# Mutating an antibody Fv against a ribosomal subunit interface protein

The binder covers a mostly helical surface that mixes aromatic and aliphatic side chains with several arginines. This surface belongs to the ribosomal subunit interface protein of a Patescibacteria bacterium, and the sequence used may be a single domain. All structures and outcomes here come from prediction, not from binding experiments.

Target sequence: MNIYFQTKSVEINQREKNFMAHRLYLFNTFFSWDTNAYIDIERTRPSHHGDDLYYVSIKIDDPQNQYFTEEYQENIRKAFDQAYRDMFRVVRSHRNKSRNLARRAGAKIKKLLKKRR

Starting Fv: VH: DVQLQESGPSLVKPSQTLSLTCSVTGDSITSGFWSWIRKFPGNRLEYMGYVNEFGDTVYNPSLKSRISITRDTSKNQYYLDLNSVTTEDTATYYCANEFLDYWGQGTLVTVSA VL: DIVLTQSPATLSVTPGNSVSLSCRASQSVKQFLHWYQQKSHESPRLLIKYADERESGIPSRFRGRGRGTRFRLSINSVETEDFGMYFCQQSRNPLSTFGGGTKLEIK

The two are predicted to dock like this:
Amino acid sequence: MNIYFQTKSVEINQREKNFMAHRLYLFNTFFSWDTNAYIDIERTRPSHHGDDLYYVSIKIDDPQNQYFTEEYQENIRKAFDQAYRDMFRVVRSHRNKSRNLARRAGAKIKKLLKKRR
Amino acid sequence: DVQLQESGPSLVKPSQTLSLTCSVTGDSITSGFWSWIRKFPGNRLEYMGYVNEFGDTVYNPSLKSRISITRDTSKNQYYLDLNSVTTEDTATYYCANEFLDYWGQGTLVTVSA
Amino acid sequence: DIVLTQSPATLSVTPGNSVSLSCRASQSVKQFLHWYQQKSHESPRLLIKYADERESGIPSRFRGRGRGTRFRLSINSVETEDFGMYFCQQSRNPLSTFGGGTKLEIK
């Protein structure tokens, strides 16, 4: 798995990158060696009344499937942890669901990936 | 802080099943990965496998026909079962968290007739 | 499997001297190599994570370096509490592997 980071309005250091990469490597048993993973991180301002929110998305591209999860949380670590947990749920659901449910889940993920592009 | 503690029998006969419990406090086993590691006489460490936050398991291929890792989230415990043991399975068994920064104290299991 | 080869198997040292322990991976583990200390009758203790990042509470005399397939743990001015086993561990793959260990003993 190759892991790529992109940031907007926020800086992340090598320690944070190492942690996130380490988490993603822990579920490599689900994906082939040609897999690319993209982690996007952005500091956002939801309103003039609130604190900053942090956006994290995880996109996993393997030769056969594409998966995408995203979260908004009060800090990067929380947003990443939730997007990471959602990714396991999406991948597990894809493996365990019937053909019809798998097609519905895949179509929703595919729509999100098109919006990102 | 996370604390892990192994429990189970210290003596198991050949061909039986070795069964151990890891009790976890200070964190929920519904978060992250939870591991079993063993240390043989002669100081060789072997990573045996893990259970993740969804109950999925990954096993060392050298053990996959004999190993089972399960959990009880209501007790915050996870378990090791190793079937058909031989004297070569004599080791100190550890449970550990996802990043192996917290380990239990270890329990010596001797396989002897 | 990613095989980790540690050398030397045993290292005898007089307290106050400096030492360097080696870990070699059979294929690249990038920075995902970690160092543990284990004293008699104790559990392994994480010293260094991600090749060069000291764990909280680890003395500055411990220093890790390396990337890819070649890694070293240095201990400057060894203290009597430092004697014991040292292991490297890789986490590039979901199933971690450990090196065979280096025993650090008093000369």

Numbering is sequential along each chain and follows no antibody scheme. Binder residues are labeled VH or VL, and all others belong to the target. At the start, VL lies along the helix from R15 to T29, while VH spans that helix and a second helical stretch around R85, F88 and R92.

## 1. F to E at VL position 32

F to E at VL position 32 puts the candidate far behind the starting design in predicted binding. The original CDR-L1 ring rests against N18, A21, H22 and Y25, whereas the candidate yields no reliable bound structure. A charged carboxylate is probably a poor replacement for a nonpolar ring in this patch.

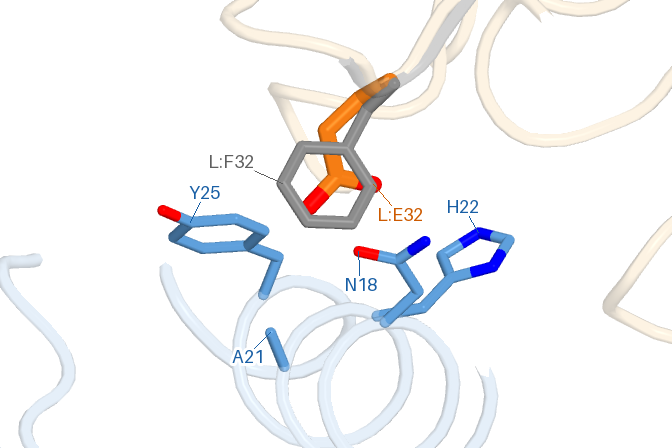
F to E at VL position 32, overlaid on the earlier design's pose, with the old side chain gray, the new one orange and target N18, A21, H22 and Y25 blue. Throughout, dashed lines are the polar contacts of just the one model drawn; the text follows the consensus of the predictions, so the two can differ.

## 2. D to W at VH position 56

With D to W at VH position 56, the binder is expected to bind about as tightly as before. In CDR-H2, a salt bridge to R92 gives way to an indole lying against F30, F88, R92 and R95, while VH F54 loses its packing with R92. The new surface contact may roughly offset these losses. The starting design is retained.

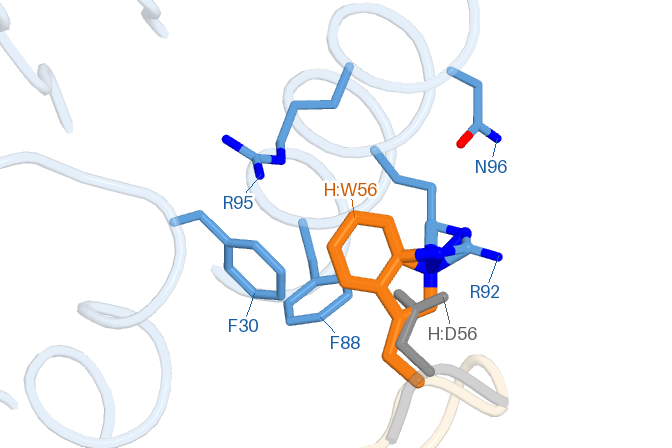
D to W at VH position 56, with target F30, F88, R92, R95 and N96.

## 3. Y to R at VH position 50 and F to K at VH position 99

For Y to R at VH position 50 with F to K at VH position 99, the predicted effect on binding is negative. VH Y50 only grazes L26 and T29, and the arginine adds a hydrogen bond to the L26 backbone. In CDR-H3, VH F99 contacts F19, H22 and R23, but the lysine keeps only F19 and comes near the like-charged R77. Lost aromatic packing and repulsion are plausible causes, though the two mutations cannot be separated.

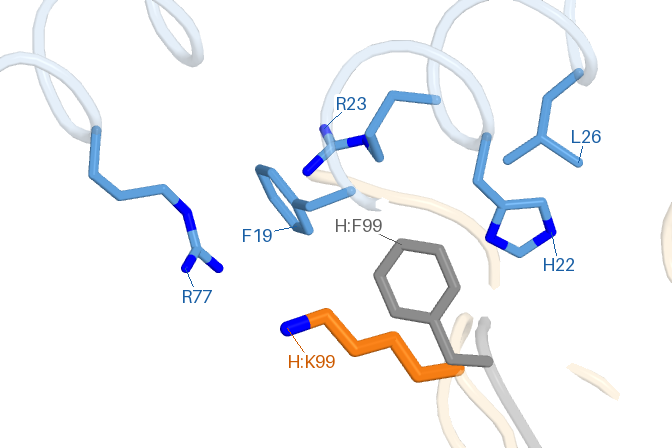
F to K at VH position 99, with target F19, H22, R23, L26 and R77.

## 4. D to S at VH position 56 and Y to F at VL position 50

The model suggests that D to S at VH position 56 with Y to F at VL position 50 greatly loosens binding. No dependable pose emerges. Serine cannot form the salt bridge to R92. VL Y50, in CDR-L2, sits against N18 and H22 and hydrogen-bonds to H22, and phenylalanine keeps its ring but lacks its hydroxyl. Either loss, or both, could be responsible.

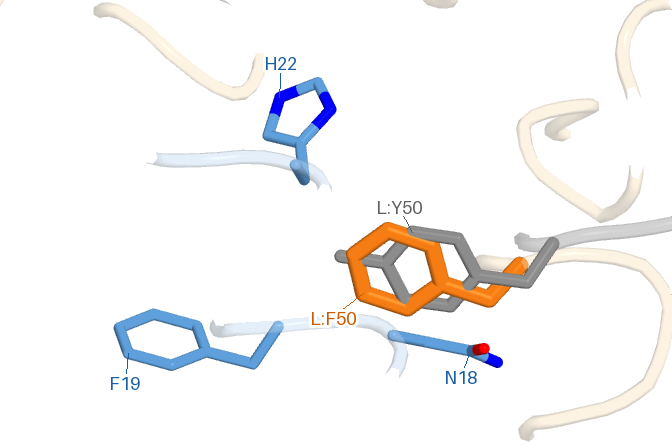
Y to F at VL position 50, with target N18, F19 and H22.

## 5. N to Y at VH position 52 and R to V at VL position 92

Against the starting design, N to Y at VH position 52 with R to V at VL position 92 has the advantage in predicted binding. The asparagine hardly reaches F88, whereas the tyrosine meets both F30 and F88. In CDR-L3, the arginine's packing with Y25 shrinks to light valine contacts with Y25 and N28. VH F33 gains Y84 and VH E53 gains F88, while VH F54 loses a backbone hydrogen bond to R92.

Added aromatic packing may help, as may removing a positive charge near an arginine-rich surface, but neither mutation is tested alone. Both are carried forward in the best design so far.

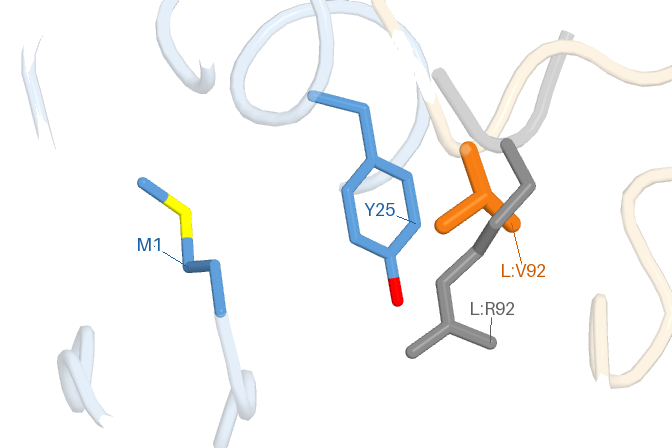
R to V at VL position 92, with target M1 and Y25.

## 6. F to I at VH position 99 and S to A at VL position 91

With F to I at VH position 99 and S to A at VL position 91, the binder is expected to bind less tightly. VH F99 now spans F19, H22, R23 and L26, but isoleucine only brushes H22. Alanine stays against H22 without the serine's hydrogen bond. Both mutations reduce contact around this histidine, and their shares of the loss are unknown.

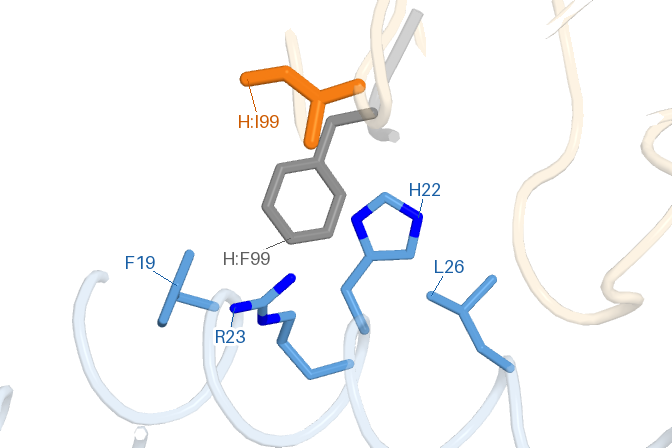
F to I at VH position 99, with target F19, H22, R23 and L26.

## 7. P to T at VL position 94

The predicted effect of P to T at VL position 94 is about neutral. Proline rests on N28 and T29. Threonine, which unlike proline can donate hydrogen bonds, bonds to the backbone of Y25, N28 and T29 and contacts L26 and T29. VH E53 also gains packing with R85, and VH V58 with F30. These additions bring no clear benefit, and the mutation is not adopted here.

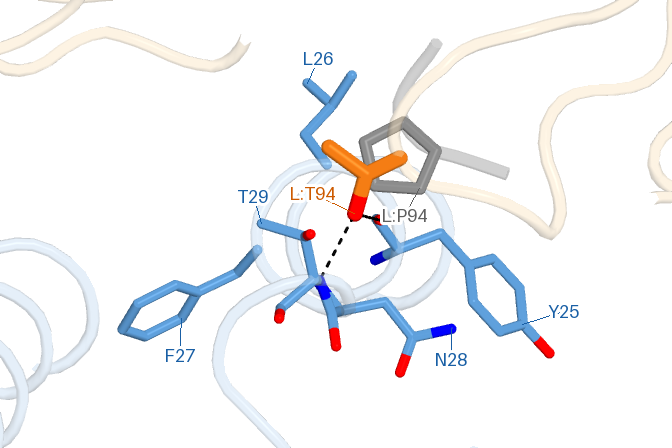
P to T at VL position 94, with target Y25, L26, F27, N28 and T29.

## 8. D to Q at VH position 56

The modeled complex suggests that D to Q at VH position 56 loosens binding. The salt bridge to R92 becomes a marginal contact, and VH V58 loses T29, although VH E53 gains packing with R85. Glutamine appears to surrender the charge without supplying the broad surface that tryptophan offered.

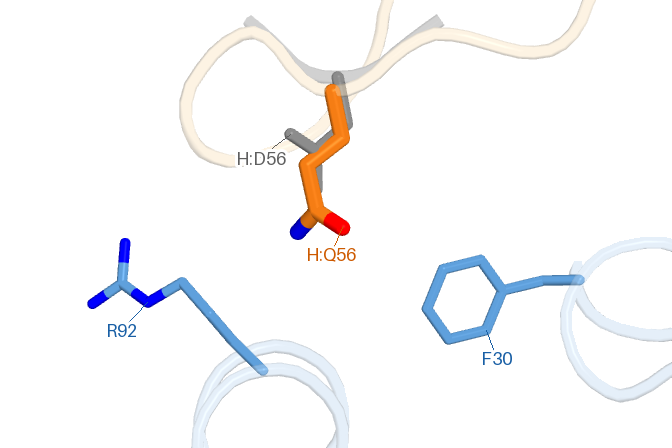
D to Q at VH position 56, with target F30 and R92.

## 9. Y to P at VL position 50

Compared with Y to P at VL position 50, the best design so far holds a large advantage in predicted binding. The candidate cannot be placed on the target with confidence. Proline offers neither the aromatic ring that meets N18 and H22 nor the hydroxyl to bond with H22, and it may also distort the loop.

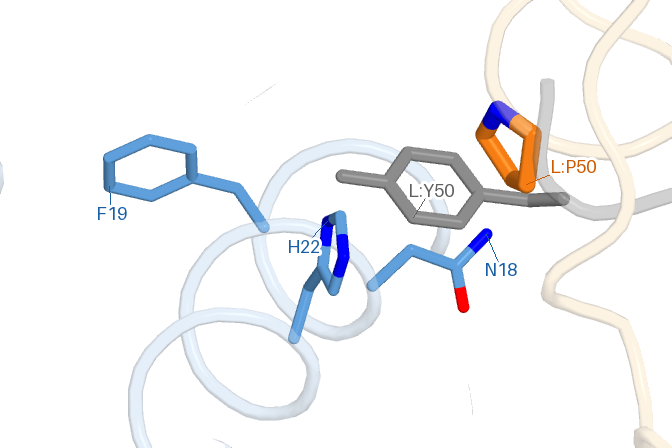
Y to P at VL position 50, with target N18, F19 and H22.

## 10. K to I at VL position 30

With K to I at VL position 30, binding is expected to stay about the same. The lysine's hydrogen bond to Y25 gives way to a faint contact, and VH F33 loses Y84. That bond seems to contribute little in this design. The lysine is retained.

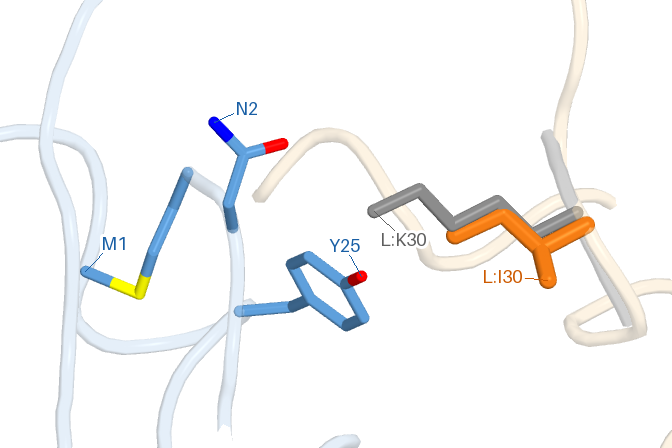
K to I at VL position 30, with target M1, N2 and Y25.

## 11. F to N at VH position 99

F to N at VH position 99 has an unfavorable predicted effect on binding. Contacts with F19, H22, R23 and L26 dwindle to a slight touch on H22. This single mutation supports the inference from the lysine and isoleucine candidates that the site favors a large aromatic side chain.

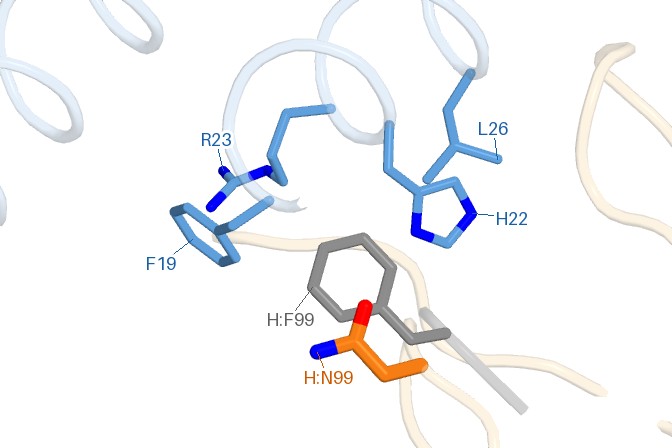
F to N at VH position 99, with target F19, H22, R23 and L26.

## 12. G to R at VH position 32

The modeled complex suggests that G to R at VH position 32 tightens binding. The CDR-H1 glycine has no stable target contact, and the arginine lies near R23, where repulsion would be expected. Elsewhere, VH E53 gains packing with R85 and VH D56 with F88, while VH F33 loses F88. The arginine's own contacts do not explain the gain, which may be indirect. The mutation is carried forward.

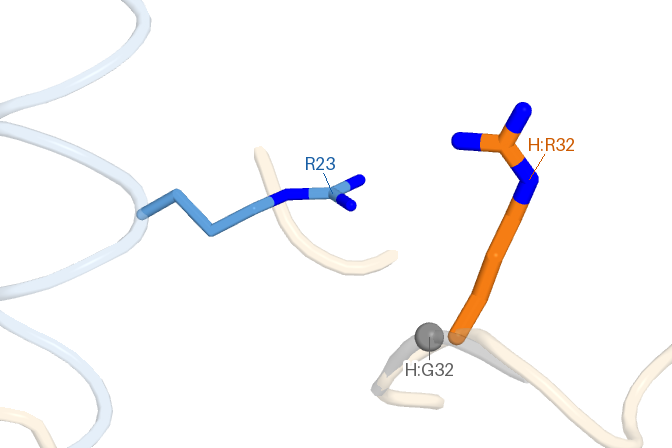
G to R at VH position 32, with target R23.

## 13. P to T at VL position 94, with VH R32 present

Against the best design so far, P to T at VL position 94 comes out ahead in predicted binding. Proline contacts L26, N28 and T29. Threonine lies against L26 and T29, hydrogen-bonds to the backbone of Y25, L26, N28 and T29, and bonds further with N28. One link to Y25 is backbone to backbone. VH Y50 gains packing with L26 and VH V58 with F30, while VH F54 loses F88.

This network is fuller than in candidate 7, which lacks VH R32, so the benefit may depend on the surrounding design. The mutation is carried forward.

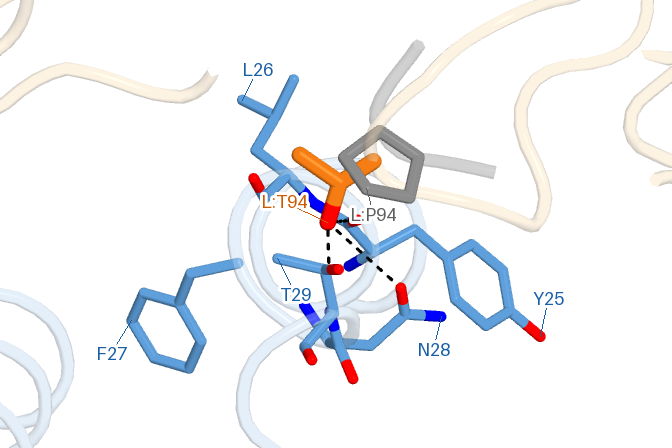
P to T at VL position 94, with target Y25, L26, F27, N28 and T29.

## 14. Y to S at VL position 50

With Y to S at VL position 50, the binder is expected to bind much less tightly. Serine keeps N18 but loses both the packing and the hydrogen bond with H22. VL T94 loses its backbone-to-backbone bond with Y25, and several VH contacts rearrange. A hydroxyl on so short a side chain probably cannot reach the histidine.

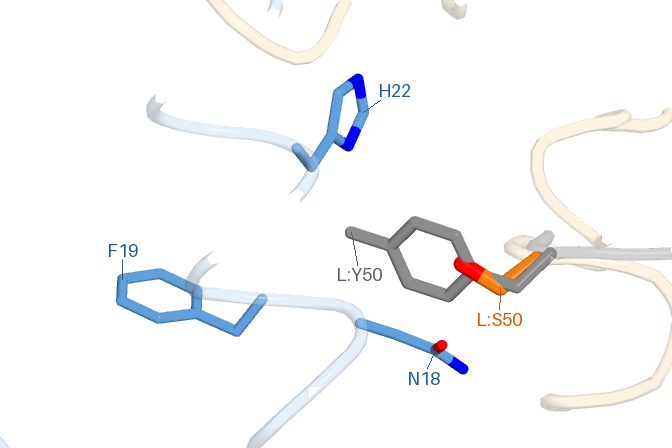
Y to S at VL position 50, with target N18, F19 and H22.

## 15. F to Y at VL position 32

The predicted effect of F to Y at VL position 32 is strongly negative. Tyrosine retains N18, A21 and Y25 but loses H22. Backbone-directed bonds from VL K30 to M1 and from VL T94 to Y25 also disappear. Together with the glutamate result, this suggests a snug site that tolerates added polarity poorly.

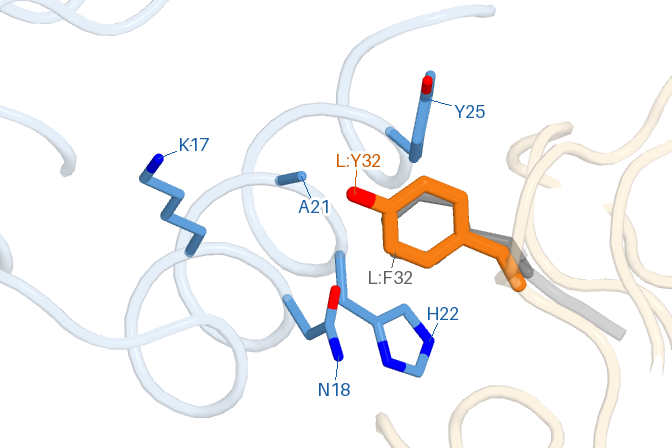
F to Y at VL position 32, with target K17, N18, A21, H22 and Y25.

## The resulting design and the target's preferences

Candidate 13 is the best overall, with predicted binding far better than the start and a moderately confident interface. It carries G to R at VH position 32, N to Y at VH position 52, R to V at VL position 92 and P to T at VL position 94.

Final Fv: VH: DVQLQESGPSLVKPSQTLSLTCSVTGDSITSRFWSWIRKFPGNRLEYMGYVYEFGDTVYNPSLKSRISITRDTSKNQYYLDLNSVTTEDTATYYCANEFLDYWGQGTLVTVSA VL: DIVLTQSPATLSVTPGNSVSLSCRASQSVKQFLHWYQQKSHESPRLLIKYADERESGIPSRFRGRGRGTRFRLSINSVETEDFGMYFCQQSVNTLSTFGGGTKLEIK

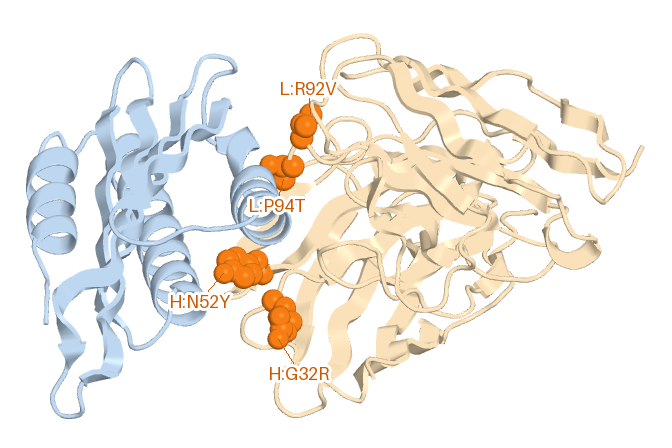
The final complex, with the target pale blue, the binder pale orange and side chains that differ from the start as orange spheres.

The predictions favor an aromatic enclosure around H22: phenylalanine at VL position 32 and VH position 99, and tyrosine at VL position 50. VL S91 adds a hydrogen bond there, though it is never varied alone. Acidic side chains at VH positions 53, 56 and 98 and VL position 53 pair with the target's arginines. Of these, only VH position 56 is varied, and it favors aspartate or a broad tryptophan over glutamine.

The predictions also favor threonine at VL position 94, bonding to the backbone around Y25 to T29, when the unexplained but beneficial VH R32 is present. VH Y52 against F88 and the small, nonpolar VL V92 are supported only as a pair. The mutations to avoid are those that shrink the three rings around H22 or add polarity at VL position 32, even by one hydroxyl.